# Shaping an antibody against a Haloterrigena protein

Our target was a halobacterial output domain-containing protein from Haloterrigena, possibly a single domain of it.

Target sequence: MSRSQSSPITTEVVKEVAEQENVEPVELPPLYNAVDPASLEDLFDSSNSDVQVTFSYLEYQITVSDSGSIEVSLTQ

The site combined the N-terminal tail, nearby helical segments and an acidic, proline-rich stretch. Facing it was an antibody Fv.

Starting design: VH: QVQLQESGPGLVAPSQSLSITCTVSGFELLYYQPNWVRQPPGKGLEWLGMILDGDRYSYNSALKSRLSISKDNSKSQVFLKMNSLHTDDTARYYCARIGYNTILYWGQGTTLTVSS VL: DIVLTQSPASLSASVGETVTITCRASGNIYDDLAWYQQKQGKSPQLLVYSADDLLDGVPSRFSGSGSGTQYSLKINSLQPEDFGSYYCQHTSEYQVTFGGGTKLEIK

Backbone model:
């Protein structure tokens, strides 16, 4: 089952990091420098299992799941 | 302060080649890849292309055979080259920094006129 | 590739009026839509991103809305400085697409 159609998980990742950085999302570098958003969405759209993906974006380690949960932590 | 400034030849004859330079400051080209956008007089915005990480590129498909975009991180410069110019290539050419899915910072643009 | 169809192409309105500009996408773009204002002789300026997020510093009379394939920019109580051209924009991860633009002229 795919996640919500109203707010892609990639958009939510960027918004969460923007909040941590205290900037507008449009100030952040493109997410595709860290992870392929299309591949991430395809994986979650096609999965029937609990899937988590972890990647680095700026100084953060991001973990996202097909349930829509997002975990942001500093890598240092 | 994030700034982008385009410089180019101004006037070029048909069938010649265009080279425009975008000089940036206030951010690292290693982390951000400016885009090229043009606007013919009185008309809308047309995206031309961008350099992605590594050896990946993305270009407007209608112009792909004539376009080449590159950058020099050490000089904080991005380059647009276009071959086989037509009078229809007359436009203002912008260098613009895309953030997440959206362009916040635009250069002032440089005008190219393609005329005999 | 996503195609953005913007309407109307041109619009005449008076100061104080409320106008709405629409942008239709050829497929679902999941709220990944931005709106720009361009005054004559100037570079485009971002107004709205992610369909309905107003950039800090943009007057609150501007608002974005929509979902799926249908999006709108609304300008309440037009001011003299609002006349110009408006563009919608979508980015897939490797392609940027602009709408054809809407020219908003003073009546």
């Amino acid at each position: 089952m795919s996640r919500s159609q109203s707010s892609p998980i990639t958009t939510e990742v960027v918004k969460e990091v923007a909040e941590q950085e205290n900037v507008e999302p449009v100030e952040l570098p493109p997410l595709y420098n860290a992870v392929d958003p299309a591949s991430l969405e395809d994986l979650f759209d096609s999965s029937n299992s609990d899937v988590q993906v972890t990647f680095s974006y700026l100084e953060y380690q991001i973990t996202v799941s097909d349930s829509g949960s997002i975990e942001v932590s500093l890598t240092q | 302060q994030v700034q982008l400034q385009e410089s180019g030849p101004g006037l070029v004859a048909p069938s010649q080649s265009l080279s425009i330079t975008c000089t940036v400051s206030g951010f690292e080209l290693l982390y951000y890849q400016p885009n090229w956008v043009r606007q013919p007089p009185g008309k809308g915005l047309e995206w031309l292309g961008m350099i992605l990480d590594g050896d990946r590129y993305s270009y407007n498909s209608a112009l792909k055979s004539r376009l080449s975009i590159s950058k020099d991180n050490s000089k904080s410069q991005v380059f647009l080259k276009m071959n086989s110019l037509h009078t229809d290539d007359t436009a203002r050419y912008y260098c613009a920094r895309i953030g997440y899915n959206t362009i916040l910072y635009w250069g002032q643009g440089t005008t190219l006129t393609v005329s005999s | 590739d996503i195609v953005l169809t913007q309407s109307p192409a041109s619009l005449s309105a008076s100061v104080g009026e409320t106008v709405t500009i629409t942008c239709r996408a050829s497929g679902n773009i999941y709220d990944d839509l931005a709106w720009y204002q361009q005054k004559q002789g100037k570079s485009p300026q971002l107004l709205v991103y992610s369909a309905d997020d107003l950039l800090d510093g943009v007057p609150s009379r501007f608002s974005g809305s929509g979902s799926g394939t249908q999006y709108s920019l609304k300008i309440n109580s037009l001011q003299p400085e609002d006349f110009g051209s408006y563009y919608c924009q979508h980015t897939s991860e490797y392609q940027v697409t602009f709408g054809g633009g809407t020219k908003l002229e003073i009546k």

All structures and binding effects here were computed; none was measured. Antibody residues carry HC or LC for heavy or light chain, numbered sequentially along each chain, and unlabelled residues are the target's. Each candidate was built on the incumbent, the best design so far, and compared with it.

## 1. HC 56 and HC 99

We began with HC Arg56 to Tyr and HC Gly99 to Leu. The arginine had no lasting contact; the glycine grazed Val26, Leu28 and Pro30. This binder was predicted to underperform the starting design badly. No reliable binding arrangement emerged, perhaps because leucine crowded CDR-H3 against the target.

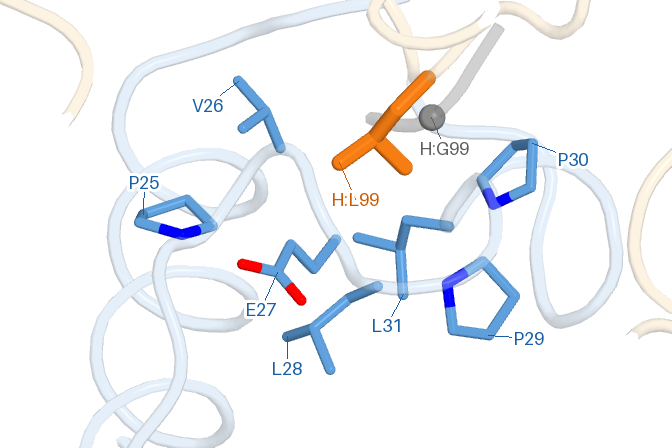
HC Gly99 to Leu beside target Pro25 through Leu31, with old side chains gray, new ones orange and target residues blue. The close-ups each come from a single predicted structure, whose polar contacts are dashed; the text follows the consensus of the predictions, so the two can differ.

## 2. LC 30 and LC 55

Next came LC Tyr30 to Leu and LC Leu55 to Gly, replacing residues that brushed Pro8 and rested against Glu24, respectively. Predicted interaction was essentially unaffected, and the incumbent stayed. Neither replacement held a contact, and some packing around Pro25 and Val26 vanished, so neither original seemed essential.

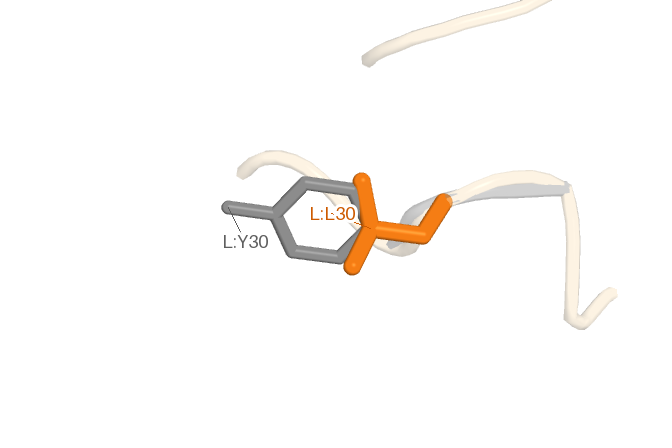
LC Tyr30 to Leu, with the old binder overlaid on the new pose and no target residue close enough to draw.

## 3. HC 97 and LC 56

This candidate paired HC Arg97 to Met with LC Asp56 to Lys. The arginine formed a salt bridge and backbone hydrogen bond with Glu27; the aspartate touched Glu24 despite their like charges. Predicted affinity held steady, so neither mutation was kept. Methionine lost Glu27, while lysine lay against Glu24. Relieved repulsion may have offset the lost bridge.

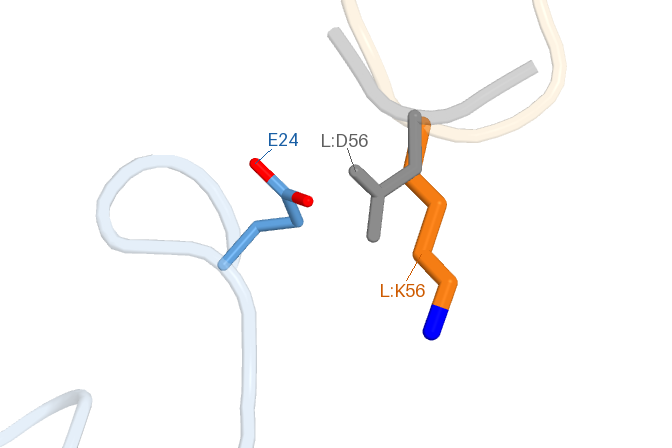
LC Asp56 to Lys beside target Glu24.

## 4. HC 56 and HC 102

Here HC Arg56 to His changed an unengaged residue, and HC Thr102 to Asn changed one resting on Val26. The binder roughly matched the incumbent in the predictions and was set aside. Histidine stayed unengaged; asparagine retained the packing and hydrogen-bonded to Val26's backbone. However, the antibody shifted and shed other packing, possibly cancelling that gain.

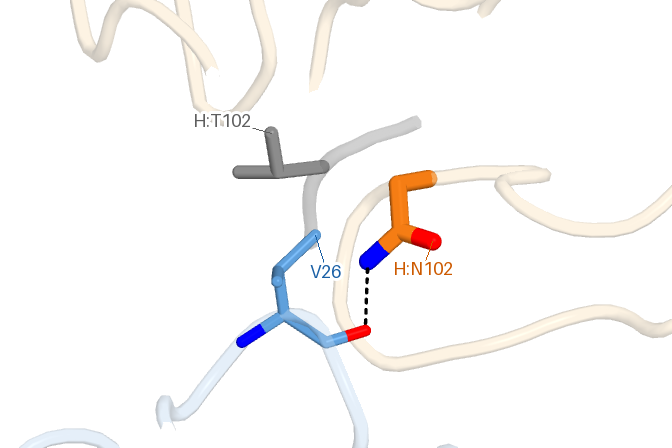
HC Thr102 to Asn beside target Val26.

## 5. HC 99 and HC 100

HC Gly99 to Asp came with HC Tyr100 to Arg. Next to the lightly touching glycine, the tyrosine contacted Thr11, Val14 and Leu31 and paired backbones with Leu28. Interaction was predicted to be strongly disfavoured, and no dependable complex formed. Two charges probably suited this largely nonpolar patch poorly, and both replacements of HC Gly99 had now accompanied a collapse.

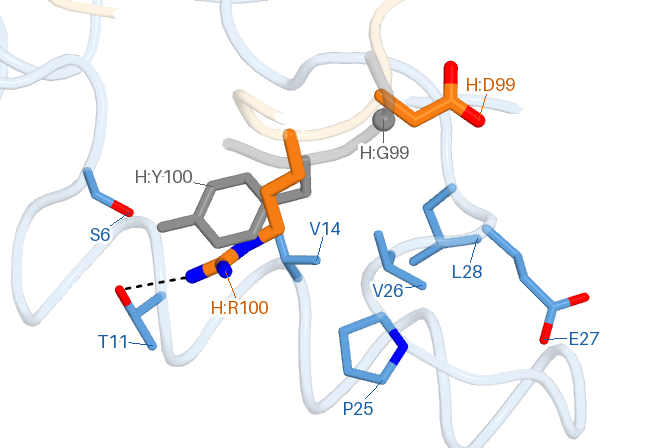
HC Gly99 to Asp and HC Tyr100 to Arg near target Ser6, Thr11, Val14 and Pro25 through Leu28.

## 6. HC 104 and LC 93

We turned to HC Leu104 to Asn and LC Glu93 to Val. The leucine lay against Val26 and Glu27; the glutamate sat near the like-charged Asp36. Predicted affinity improved, making this the incumbent.

Asparagine still touched Val26 and now hydrogen-bonded to its backbone. Valine paired backbones with Arg3 and nestled among Arg3, Gln5, Tyr32 and Pro37. Removing repulsion and engaging the tail plausibly outweighed lost contacts with Thr11 and Lys15, though neither mutation could claim the credit alone.

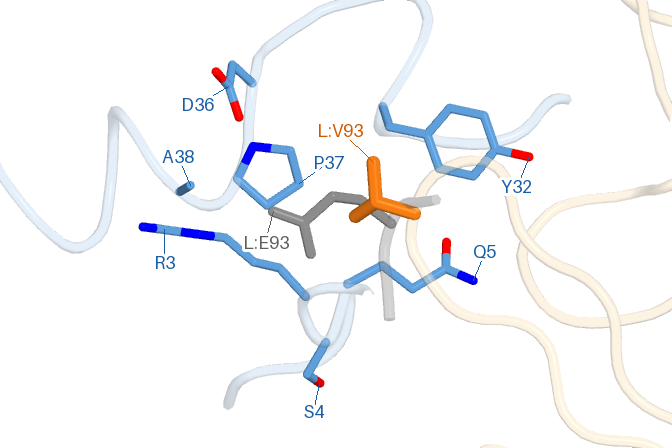
LC Glu93 to Val among target Arg3, Gln5, Tyr32, Asp36 and Pro37.

## 7. LC 30 and LC 54

LC Tyr30 to Arg replaced a residue now resting on Ser4, while LC Leu54 to Phe replaced one skimming Glu24. This binder was predicted to underperform the incumbent. Phenylalanine found no partner, but arginine made salt bridges with Asp42 and Asp45. Those apparently could not repay the loss of hydrogen bonds to Ser6 and of some Val26 packing.

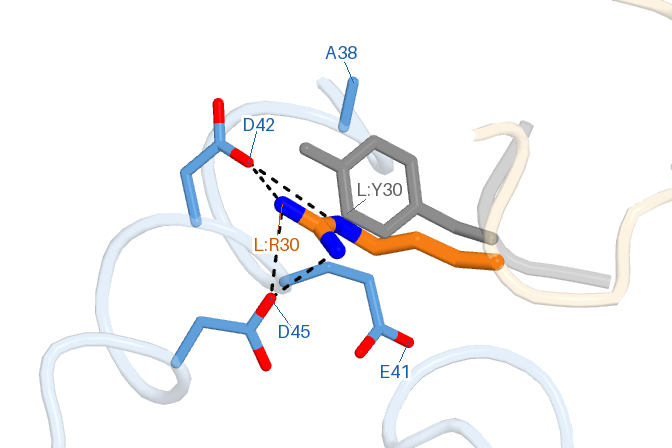
LC Tyr30 to Arg near target Glu41, Asp42 and Asp45, with the old binder overlaid on the new pose.

## 8. HC 98 and HC 100

HC Ile98 to Leu accompanied HC Tyr100 to Gly. The isoleucine grazed Pro30 and Tyr32; the tyrosine covered Val14 and Leu31 and hydrogen-bonded to Ser6. Modelled interaction was disfavoured. Leucine settled against Tyr32, but glycine kept only the backbone bond with Leu28, and the antibody shifted. The missing ring may have been an anchor.

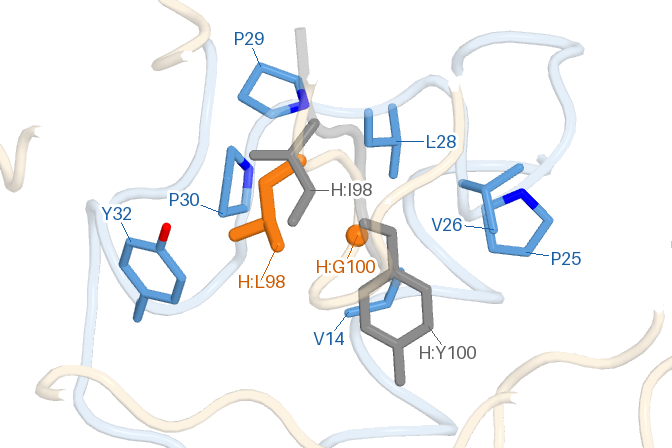
HC Ile98 to Leu and HC Tyr100 to Gly near target Val14, Pro25, Leu28, Pro30 and Tyr32.

## 9. HC 104 and LC 92

Next were HC Asn104 to Asp, at the hydrogen bond to Val26's backbone, and LC Ser92 to His, at a contact with Ser2. Predicted affinity declined sharply. Histidine engaged Arg3, but aspartate hardly reached Val26, and HC Arg97 lost its salt bridge. Aspartate lacks asparagine's hydrogen-bond donor and was probably repelled by Glu27.

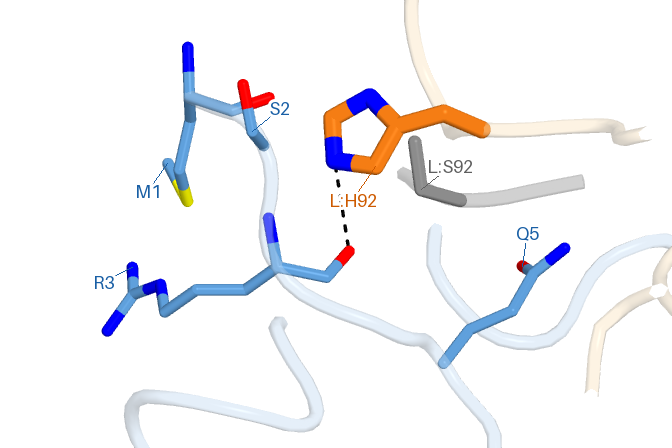
LC Ser92 to His near target Met1, Ser2, Arg3 and Gln5.

## 10. HC 31 and HC 102

This candidate carried HC Tyr31 to Ile and HC Thr102 to Ala. The tyrosine touched Leu58 and bonded through its backbone to Asn33; the threonine leaned on Val26. The binder was predicted to outbind the incumbent and replaced it. Isoleucine kept the backbone bond and met Pro29, while alanine only brushed Val26. A better nonpolar fit against proline was one possible explanation.

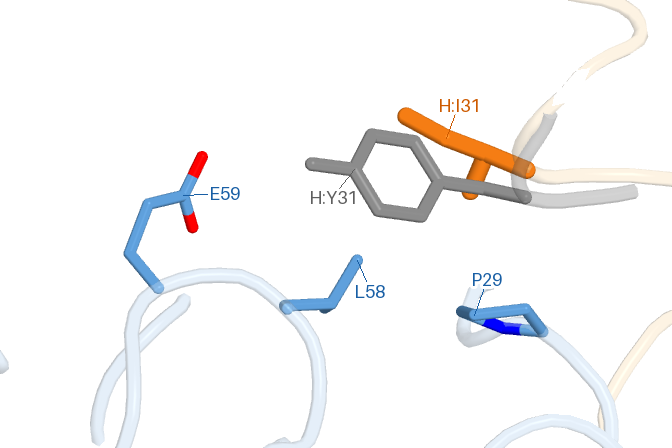
HC Tyr31 to Ile near target Pro29, Leu58 and Glu59.

## 11. HC 97 and LC 49

HC Arg97 to Asn altered Glu27's salt-bridge partner. LC Tyr49 to Glu altered a framework residue that hydrogen-bonded to Glu24 and covered Glu24, Pro25 and Val26. Predicted interaction was heavily disfavoured, with no credible docked arrangement. Since losing the arginine had been tolerated in candidate 3, suspicion fell more on exchanging a ring for an acid beside Glu24.

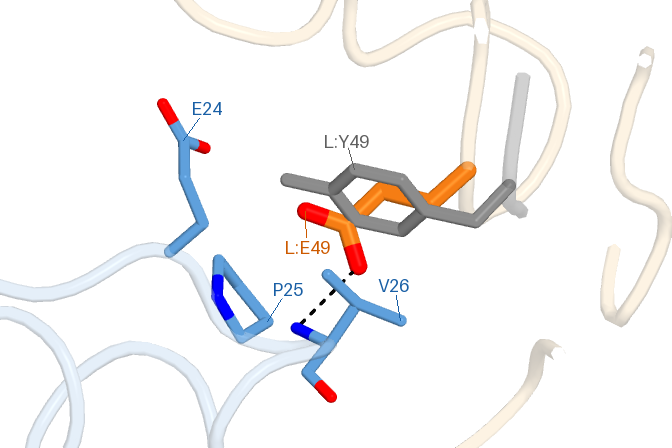
LC Tyr49 to Glu beside target Glu24, Pro25 and Val26.

## 12. HC 98 and HC 102

HC Ile98 to Leu returned with HC Ala102 to Arg. The originals made glancing contacts, isoleucine with Pro30 and Tyr32, alanine with Val26. Computed affinity fell steeply. Leucine just reached Pro30, arginine held nothing, and contacts with Ser4, Ser6 and Glu24 were lost elsewhere. Arginine may have been too bulky where threonine, asparagine and alanine had fitted, although the leucine was also suspect.

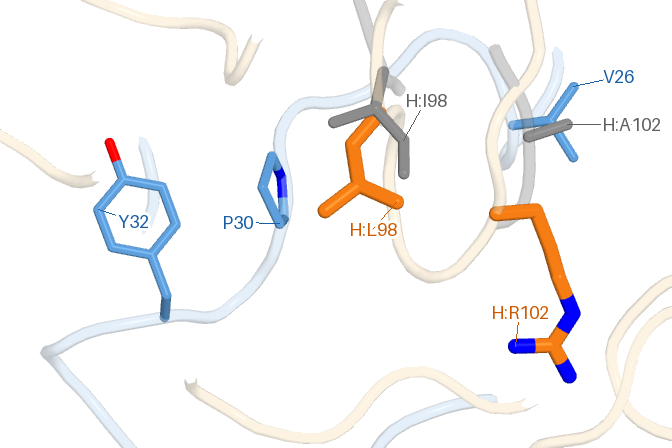
HC Ile98 to Leu and HC Ala102 to Arg near target Val26, Pro30 and Tyr32.

## 13. HC 54 and LC 55

Then came HC Gly54 to Ser, at a position with no persistent contact, and LC Leu55 to Lys, at one lightly touching Glu24 and Val26. Predicted interaction aside from chance details of contact was the question, and the binder was computed to outbind the incumbent, taking its place.

Lysine lay across Val26 and formed salt bridges with Glu24 and Glu27, a natural match for this acidic stretch. Serine remained unengaged, but nearby HC Leu52 and HC Arg56 reached Asn33, so either mutation could have helped.

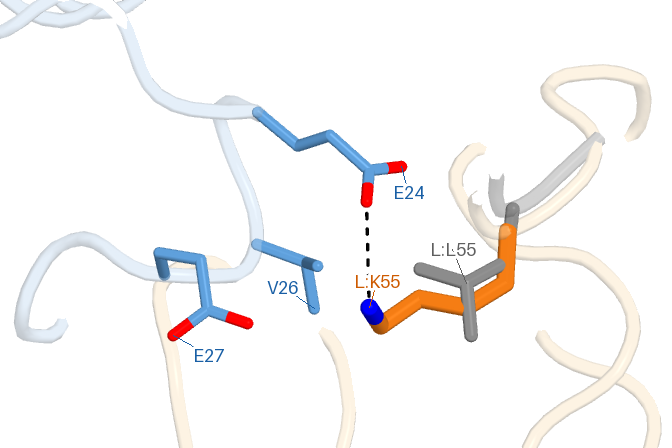
LC Leu55 to Lys beside target Glu24, Val26 and Glu27.

## 14. HC 101 and LC 93

HC Asn101 to His changed a residue skirting Gln5 and Val26; LC Val93 to Tyr changed one tucked between the tail, Tyr32 and Pro37. Predicted interaction was about unaffected, and the incumbent remained. Histidine made no lasting contact. Tyrosine kept Tyr32 and Pro37 and hydrogen-bonded to Asp36 but released the tail, apparently an even trade.

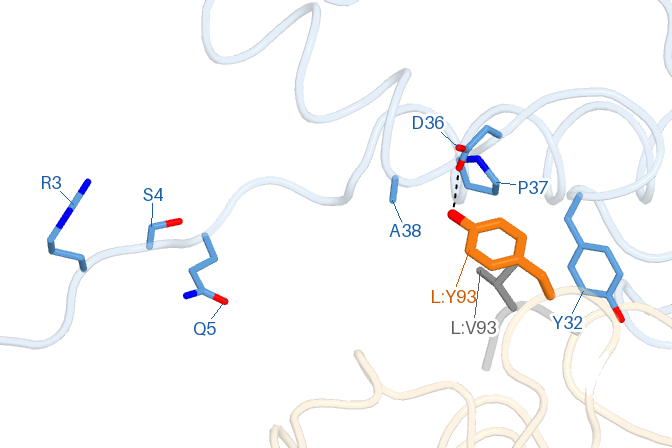
LC Val93 to Tyr near target Arg3, Gln5, Tyr32, Asp36 and Pro37.

## 15. HC 56 and LC 94

HC Arg56 to Asn and LC Tyr94 to Phe replaced residues hydrogen-bonded to the backbones of Asn33 and Tyr32, respectively. Modelled affinity held steady, and neither was adopted. Both bonds disappeared, suggesting they contributed little, while phenylalanine preserved the packing on Tyr32.

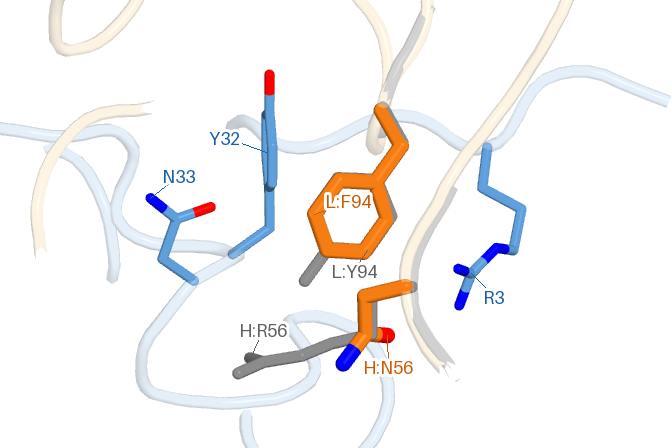
HC Arg56 to Asn and LC Tyr94 to Phe near target Arg3, Tyr32 and Asn33.

## 16. HC 100 and LC 92

HC Tyr100 to Gly reappeared, with LC Ser92 to Arg. The tyrosine now rested on Val14 and Pro25, the serine on Ser2. This binder was predicted to underperform the incumbent. Arginine only brushed Tyr32 and Ala38. Glycine again retained just the Leu28 backbone bond and the antibody again shifted, strengthening the case for the ring as an anchor.

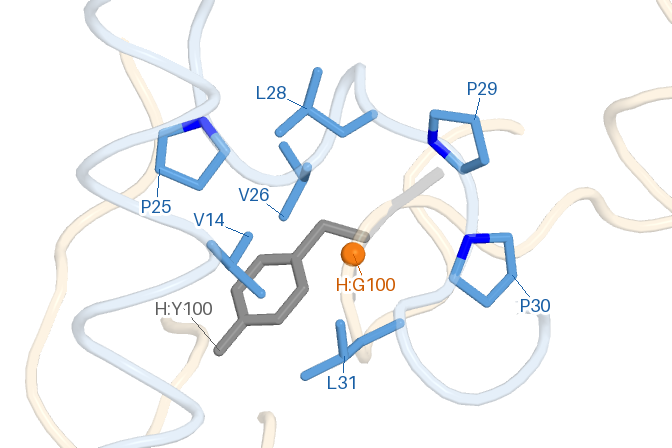
HC Tyr100 to Gly near target Val14, Pro25, Val26 and Leu28 through Leu31.

## 17. LC 30 and LC 55

LC Tyr30 to Pro changed a contact with Ser4, and LC Lys55 to Asp changed the residue bridging Glu24 and Glu27. Computed interaction was largely unaffected, leaving the incumbent in place. Aspartate lost the bridges, while proline touched Ser4 and Ser6, and HC Tyr100 regained its Ser6 bond. Either the tail contacts compensated, or the bridges mattered less than their chemistry suggested.

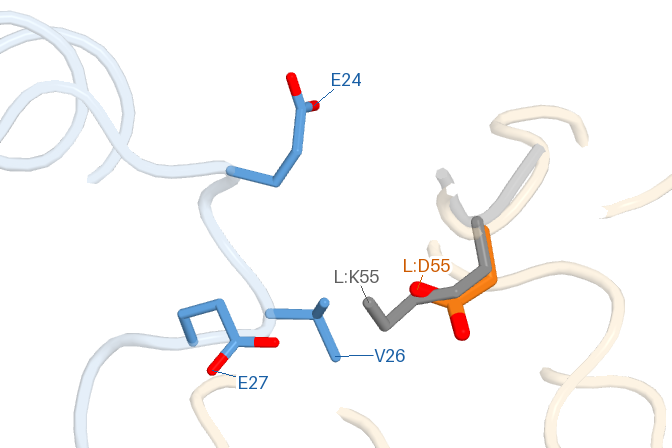
LC Lys55 to Asp beside target Glu24, Val26 and Glu27.

## 18. HC 104 and LC 32

HC Asn104 to Asp was paired with LC Asp32 to Val. The asparagine hydrogen-bonded to Val26's backbone and to Glu27; the aspartate touched Gln5 and bonded to Ser6. Predicted affinity declined. Valine lost the tail, the new aspartate barely engaged, and HC Arg97 and HC Tyr105 lost bonds to Glu27. Echoing candidate 9, this suggested that an acid at HC 104 disturbed the network around Glu27.

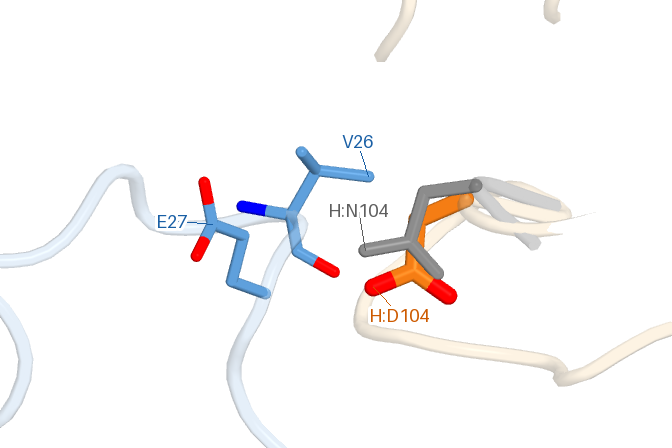
HC Asn104 to Asp beside target Val26 and Glu27.

## What this target wanted

The best design was candidate 13, predicted to bind far better than the start. It carried HC Tyr31 to Ile, HC Gly54 to Ser, HC Thr102 to Ala, HC Leu104 to Asn, LC Leu55 to Lys and LC Glu93 to Val.

Final design: VH: QVQLQESGPGLVAPSQSLSITCTVSGFELLIYQPNWVRQPPGKGLEWLGMILDSDRYSYNSALKSRLSISKDNSKSQVFLKMNSLHTDDTARYYCARIGYNAINYWGQGTTLTVSS VL: DIVLTQSPASLSASVGETVTITCRASGNIYDDLAWYQQKQGKSPQLLVYSADDLKDGVPSRFSGSGSGTQYSLKINSLQPEDFGSYYCQHTSVYQVTFGGGTKLEIK

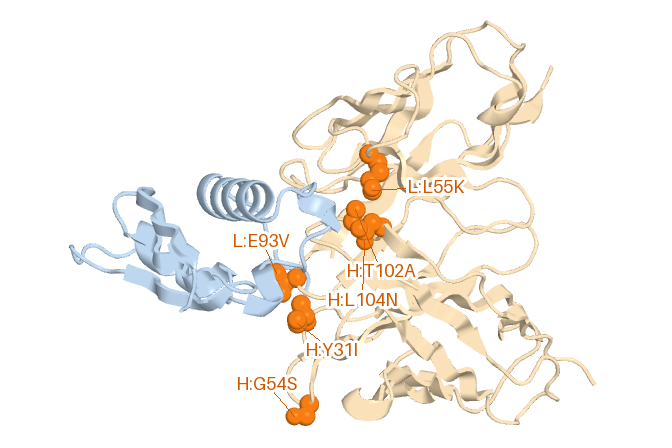
The whole final complex, target pale blue and binder pale orange, with side chains that differ from the start as orange spheres.

Because mutations came in pairs, individual preferences remained inferences. The modelled interface centred on Glu24 through Pro29. There the predictions favoured aromatic rings at HC 100 and LC 49, a neutral hydrogen-bond donor at HC 104, and isoleucine at HC 31 against Pro29. HC Tyr32 and HC Tyr105 also held Glu27. Positive charges at HC 97 and LC 55 complemented the glutamates, though each could be lost in a suitable pairing.

Toward the tail and Tyr32, the predictions favoured an uncharged valine or tyrosine at LC 93, an aromatic at LC 94, and keeping LC Ser92 and LC Asp32. In CDR-H3 they favoured retaining HC Ile98 and HC Gly99, with a small residue at HC 102. They argued against acids at HC 104 or LC 49, removing the HC 100 ring, and reaching for outlying salt bridges at the expense of the tail.